The binder, an antibody Fv, covers a surface of helices, loops and strands on a Ras family protein from Entamoeba, where acidic side chains mingle with hydrophobic ones. All structures and effects here are computed rather than measured, with each effect judged from a predicted interface.

Target: MPDEKTYLLRSKLVGYTDSYDLYELFTGKLIPESQGCDYENFEFLIFDRKIICQVNATLHIEQCISNPSSIRGFQILFCIYDVNDKESIQFLKVQIPFIHQKCQLTKIVVIGITDGSESSVVTEQDIIEMTLNYKFYHLKLNANDNKKEMLQKYCLGYLLQNDSEFKVFYDTHIQEVNKSYGGLKSIEPHKRSKVKSCVIV

Starting binder: VH: EVKLEESGAELVRPGASVTLSCAASGYDFTSSQVHWVKQPPVGGLEWIGTLNPTFGRIAYNQNFKGRATLTADKSSSTAYMELRSLTSEDSAVYYCTRRLENLGPYASGIVMGYWGQGTSVTVSS VL: DIQMTQSPSSLSASLGGKVTITCQSSQDVRNLLGWYQHKPGKGPRLLIHYTSYLAPDIPSRFSGSGSGRDYSFSISNLEPEDTATYYCLQRSRRPRTFGAGTKLELK

Binder residues carry the prefix H: (heavy chain) or L: (light chain), and target residues carry none. Numbering is sequential along each chain. The parent sequence is the best design at each step.

## Mutant 1

Versus the parent sequence, H:Ile110Gly is predicted to bind better. In CDR-H3, the isoleucine rests against Thr17 and Asp18, whereas glycine only grazes Tyr16. Meanwhile H:Phe55 gains contact with Leu22. Removing a hydrophobic side chain beside a carboxylate may let the loops settle more comfortably. The mutation is kept.

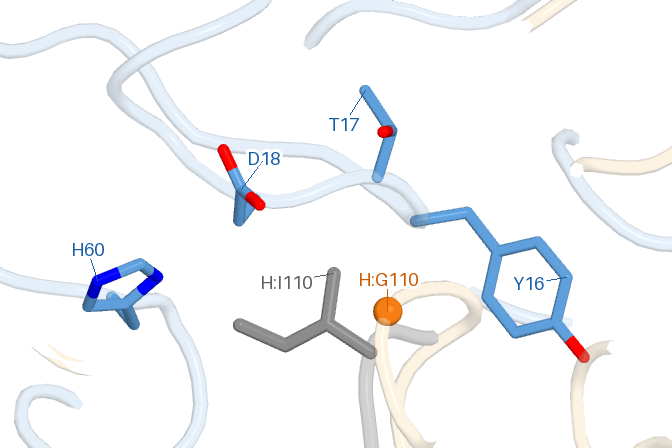
H:Ile110Gly near Tyr16, Thr17 and Asp18, with the old side chain gray, the new residue orange and target residues blue. Each close-up shows one of several predicted models, with close polar atoms joined by dashes; the text follows the consensus of the predictions, so the two can differ.

## Mutant 2

Against the parent sequence, H:Tyr27Trp/L:Leu32Asn/L:Tyr50His loses heavily on predicted binding. In the parent, L:Leu32 touches His60, and L:Tyr50 lies across Glu62, Gln63 and Ser66, hydrogen bonding to the serine. H:Tyr27 has no stable contact. The mutant cannot be placed reliably on the target, so lost light-chain packing is only a possible explanation.

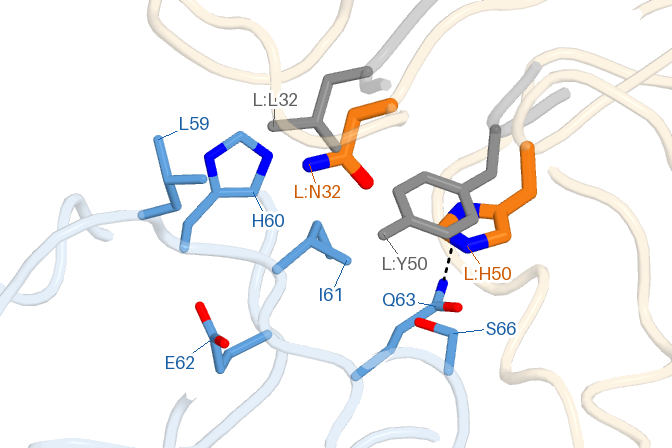
L:Leu32Asn/L:Tyr50His with His60, Glu62, Gln63 and Ser66.

## Mutant 3

With H:Pro53Arg/H:Glu101Pro, the binder is predicted to hold the target much more tightly. Where H:Pro53 in CDR-H2 has no lasting contact, arginine forms a salt bridge with Asp115. In CDR-H3, proline replaces a negative charge close to Glu87 and merely brushes that residue. H:Thr54 also gains packing with Ile113, and L:Arg91 a bridge to Asp18. Both mutations plausibly suit the acidic surface, though their contributions cannot be separated. Both are kept.

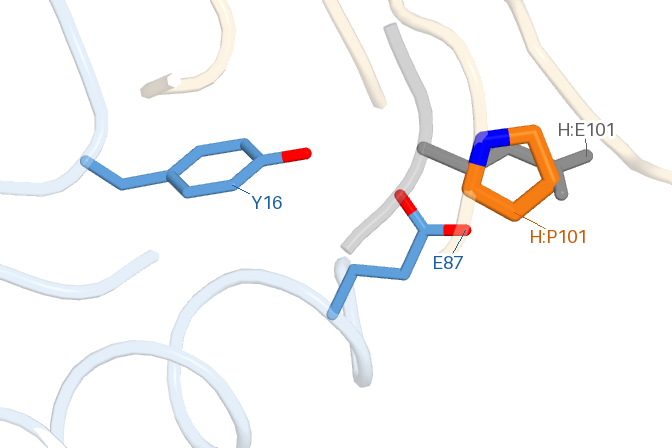
H:Glu101Pro beside Tyr16 and Glu87.

## Mutant 4

When H:Asn102His modifies the binder, its predicted affinity holds about steady. The asparagine has no consistent partner, while histidine contacts Tyr16 and Phe91 and bonds to Tyr16 through its backbone. Elsewhere H:Arg98 pairs with Glu87, but H:Phe55 loses Leu22, so gains and losses may cancel. The parent stays.

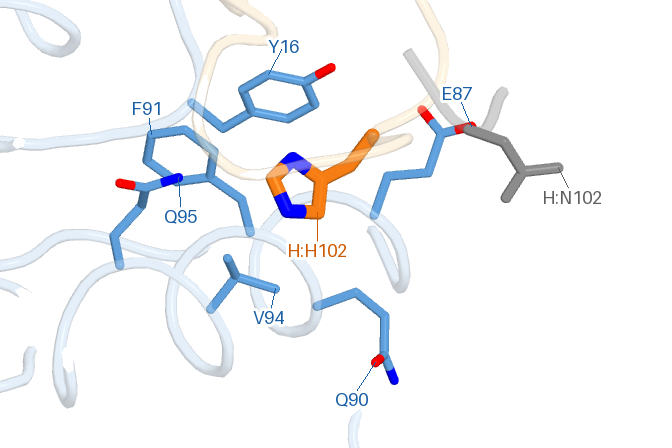
H:Asn102His near Tyr16, Glu87 and Phe91.

## Mutant 5

Versus the parent sequence, H:Tyr106Ser is expected to bind about equally well. Serine gives up the tyrosine's packing against helical Ile65 and Ser66, while H:Phe55 gains Ile80 and Asp82. This CDR-H3 ring seems dispensable, but the parent is retained.

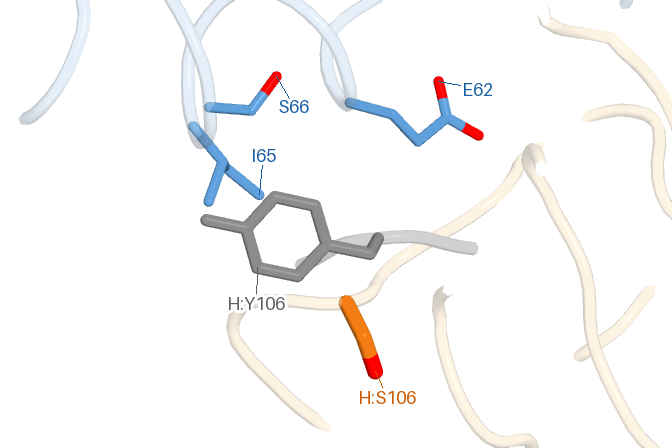
H:Tyr106Ser beside Glu62, Ile65 and Ser66.

## Mutant 6

Against the parent sequence, H:Ser108Arg/H:Gly109Tyr loses by a wide margin on computed binding. The serine hydrogen bonds to Glu62 through both side chain and backbone, whereas arginine, despite its complementary charge, hardly reaches it. Tyrosine contacts Tyr16, Thr17 and Asp18 but forfeits the glycine's backbone bond with Tyr16. This stretch of CDR-H3 probably lies too close to the target for bulky residues.

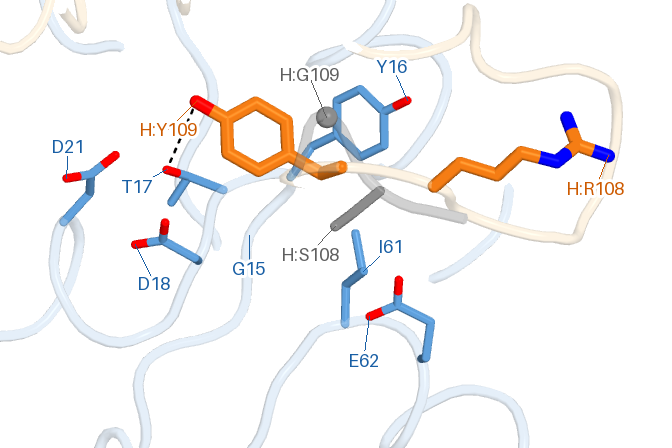
H:Ser108Arg/H:Gly109Tyr near Tyr16, Thr17, Asp18 and Glu62.

## Mutant 7

With H:Pro105His/H:Ser108His/L:Arg94Tyr, the modelled binder appears to bind less tightly. H:His105, like the proline, only skims the target. H:His108 exchanges the Glu62 hydrogen bonds for one to His60, and neighboring H:Gly109 loses its bond with Tyr16. L:Tyr94 still touches Tyr20 but replaces salt bridges to Asp21 and Glu24 with a hydrogen bond to Asp21. Either set of polar losses could be responsible.

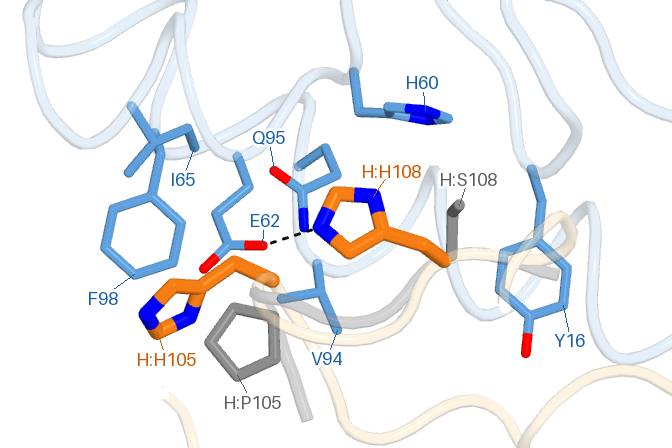
H:Pro105His/H:Ser108His with Tyr16, His60, Glu62 and Gln95.

## Mutant 8

After H:Arg57Asp/H:Tyr106Phe, predicted affinity falls. The arginine lies against Glu24, whereas aspartate brings negative charge close to both Asp21 and Glu24. The phenylalanine contacts Glu62 instead of Ile65 and Ser66. Since serine is tolerated at that position, repulsion from H:Asp57 is the likelier cause, although it is not tested alone.

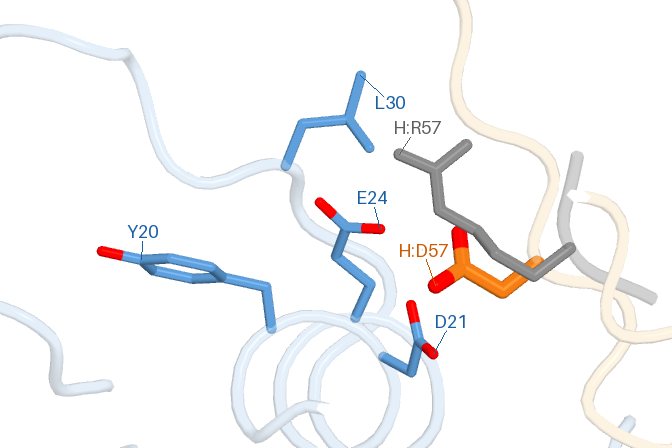
H:Arg57Asp near Tyr20, Asp21 and Glu24.

## Mutant 9

Versus the parent sequence, H:Phe55Asn/L:Arg91Lys is predicted to bind worse. The phenylalanine nestles among Thr17, Asp21, Leu22, Leu25 and Ile113, of which asparagine retains only Leu25. L:Arg91 bridges Asp18 and Glu62, while lysine finds no stable partner. The loss may reflect poorer hydrophobic packing, lysine's inability to replace the branched guanidinium group, or both.

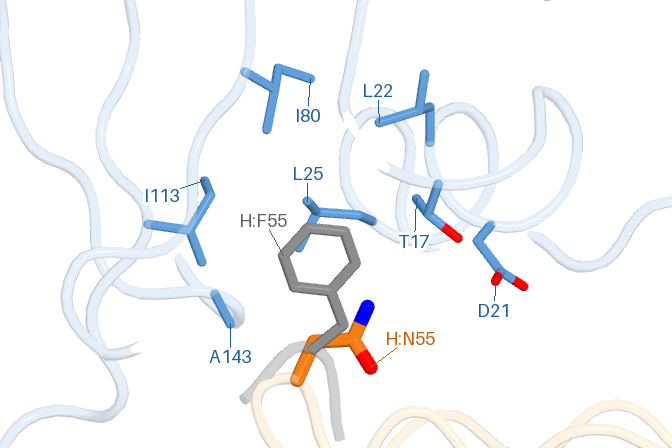
H:Phe55Asn among Leu22, Leu25, Ile80 and Ile113.

## Mutant 10

Against the parent sequence, H:Val111Phe/L:Arg94Trp is expected to lose badly on binding. The valine grazes Glu62, and phenylalanine makes no lasting contact. Tryptophan preserves packing with Tyr20 but cannot form the arginine's salt bridges to Asp21 and Glu24. The lost charge is a plausible cause, though added bulk might also disturb CDR-H3.

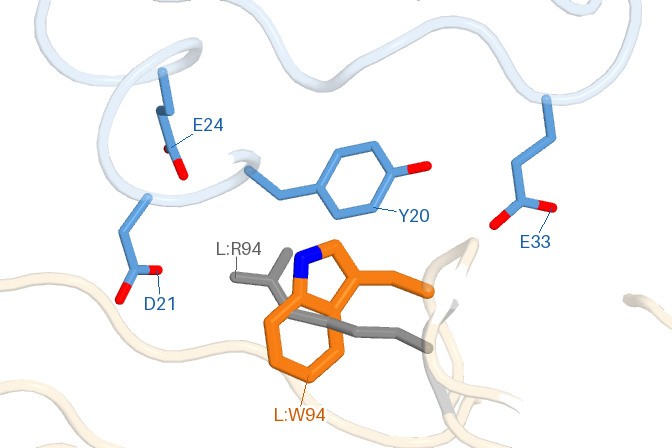
L:Arg94Trp beside Tyr20, Asp21 and Glu24.

## Mutant 11

With L:Tyr50Leu, the binder is predicted to bind about as tightly as before. In CDR-L2, leucine keeps contact with Glu62 but relinquishes Gln63 and the hydrogen bond to Ser66. A new salt bridge from H:Arg98 to Glu87 may compensate. The parent stays.

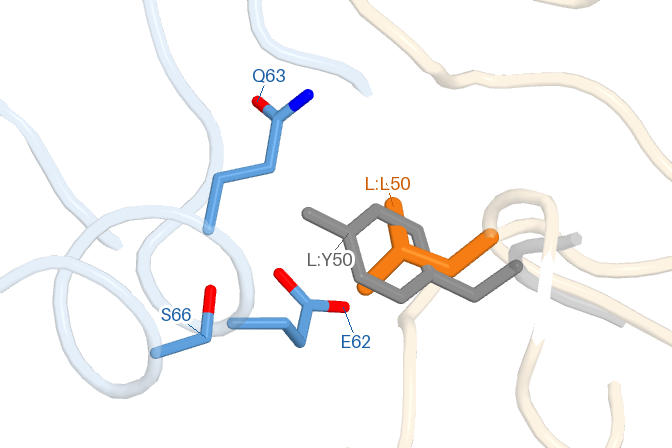
L:Tyr50Leu with Glu62, Gln63 and Ser66.

## Mutant 12

When the binder takes on L:Arg96Leu, its computed affinity changes little. Leucine drops the arginine's salt bridge to Asp18 and leaves the interface, and L:Arg91 loses Asp18 too. New hydrogen bonds from H:Thr54 and H:Lys74 to Asn84 may offset this. Not every salt bridge seems essential, but the mutation is not adopted.

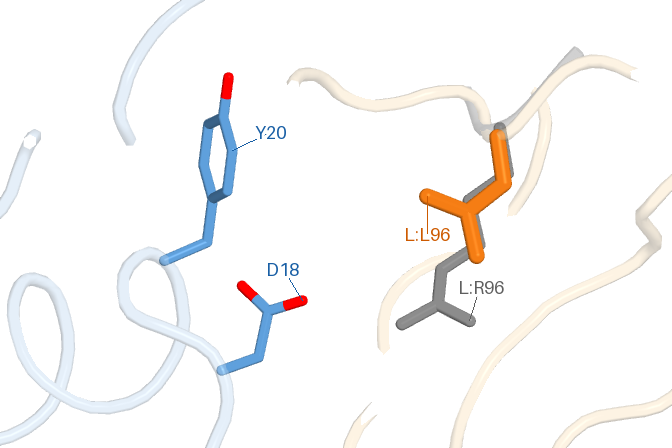
L:Arg96Leu near Asp18 and Tyr20.

## Mutant 13

Versus the parent sequence, H:Phe55Leu/L:Arg94Phe/L:Arg96Asn binds worse in the prediction. H:Leu55 retains Asp21, Leu25 and Ile113 but misses Thr17 and Leu22. L:Phe94 rests against Asp18 and Tyr20 without salt bridges, and L:Asn96 lets go of Asp18. Because L:Arg96 can be replaced by leucine at little cost, the other two mutations are the stronger suspects.

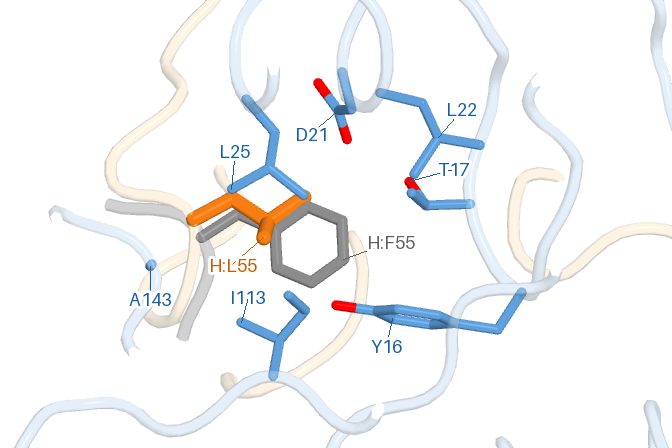
H:Phe55Leu among Thr17, Leu22, Leu25 and Ile113.

## Mutant 14

Against the parent sequence, H:Ser32Asn roughly ties on predicted binding. This CDR-H1 serine just brushes Asp85, and asparagine has no regular contact. H:Ser108 and H:Gly109 lose their backbone bonds to the target, and the contacts do not explain why this costs so little. The parent is retained.

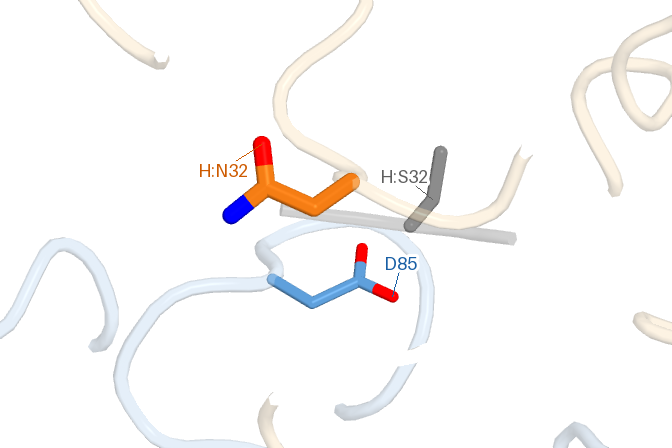
H:Ser32Asn beside Asp85.

## Mutant 15

With H:Gly56Arg/H:Asn102His/L:Leu54Arg, the binder is predicted to bind more tightly. None of the original residues has a stable target contact. H:Arg56 now bonds to the Asp115 backbone and lies against Ala143 and Asn144, H:His102 hydrogen bonds to Glu87, and L:Arg54 stays off the interface. The histidine alone is neutral in mutant 4, which points toward H:Arg56 without isolating it. All three mutations are kept.

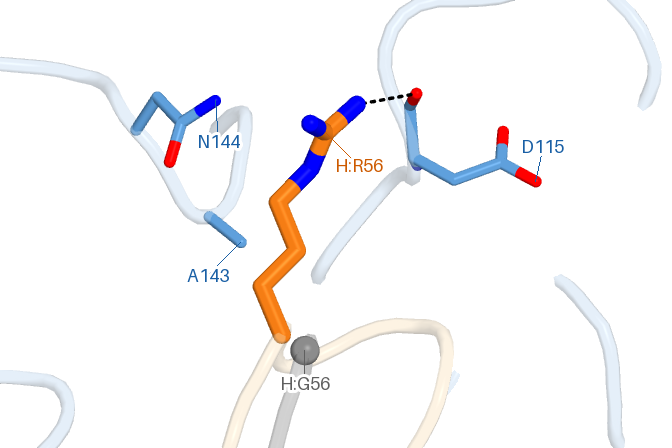
H:Gly56Arg near Asp115, Ala143 and Asn144.

## The resulting design

The best design carries H:Pro53Arg/H:Gly56Arg/H:Glu101Pro/H:Asn102His/H:Ile110Gly/L:Leu54Arg. Its interface is modelled with confidence, and it is predicted to bind far better than the starting binder.

Final binder: VH: EVKLEESGAELVRPGASVTLSCAASGYDFTSSQVHWVKQPPVGGLEWIGTLNRTFRRIAYNQNFKGRATLTADKSSSTAYMELRSLTSEDSAVYYCTRRLPHLGPYASGGVMGYWGQGTSVTVSS VL: DIQMTQSPSSLSASLGGKVTITCQSSQDVRNLLGWYQHKPGKGPRLLIHYTSYRAPDIPSRFSGSGSGRDYSFSISNLEPEDTATYYCLQRSRRPRTFGAGTKLELK

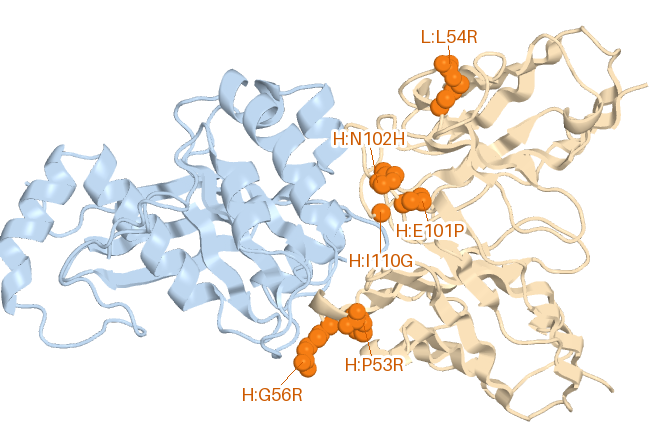
The final complex, with the target pale blue, the binder pale orange and side chains that differ from the start as orange spheres.

## What the target wants

The predictions favor a binder that complements the target's acidic surface: H:Arg53 facing Asp115, L:Arg94 facing Asp21 and Glu24, H:Arg57 beside Glu24, L:Arg91 between Asp18 and Glu62, and an uncharged H:Pro101 near Glu87. They also favor a large hydrophobic ring, H:Phe55, against Leu22, Leu25 and Ile113, with H:Arg56 extending the contact alongside. In CDR-H3, small residues at H:108 to H:110 appear to allow a close approach to Tyr16 and Glu62. Apart from H:Gly110, these preferences are inferred from combined mutations.

H:32, H:106, L:50 and L:96 each tolerate the single replacement tested. The predictions argue against acidic residues near target carboxylates, bulk at H:108 and H:109, smaller side chains at H:55, and aromatic rings in place of L:Arg94.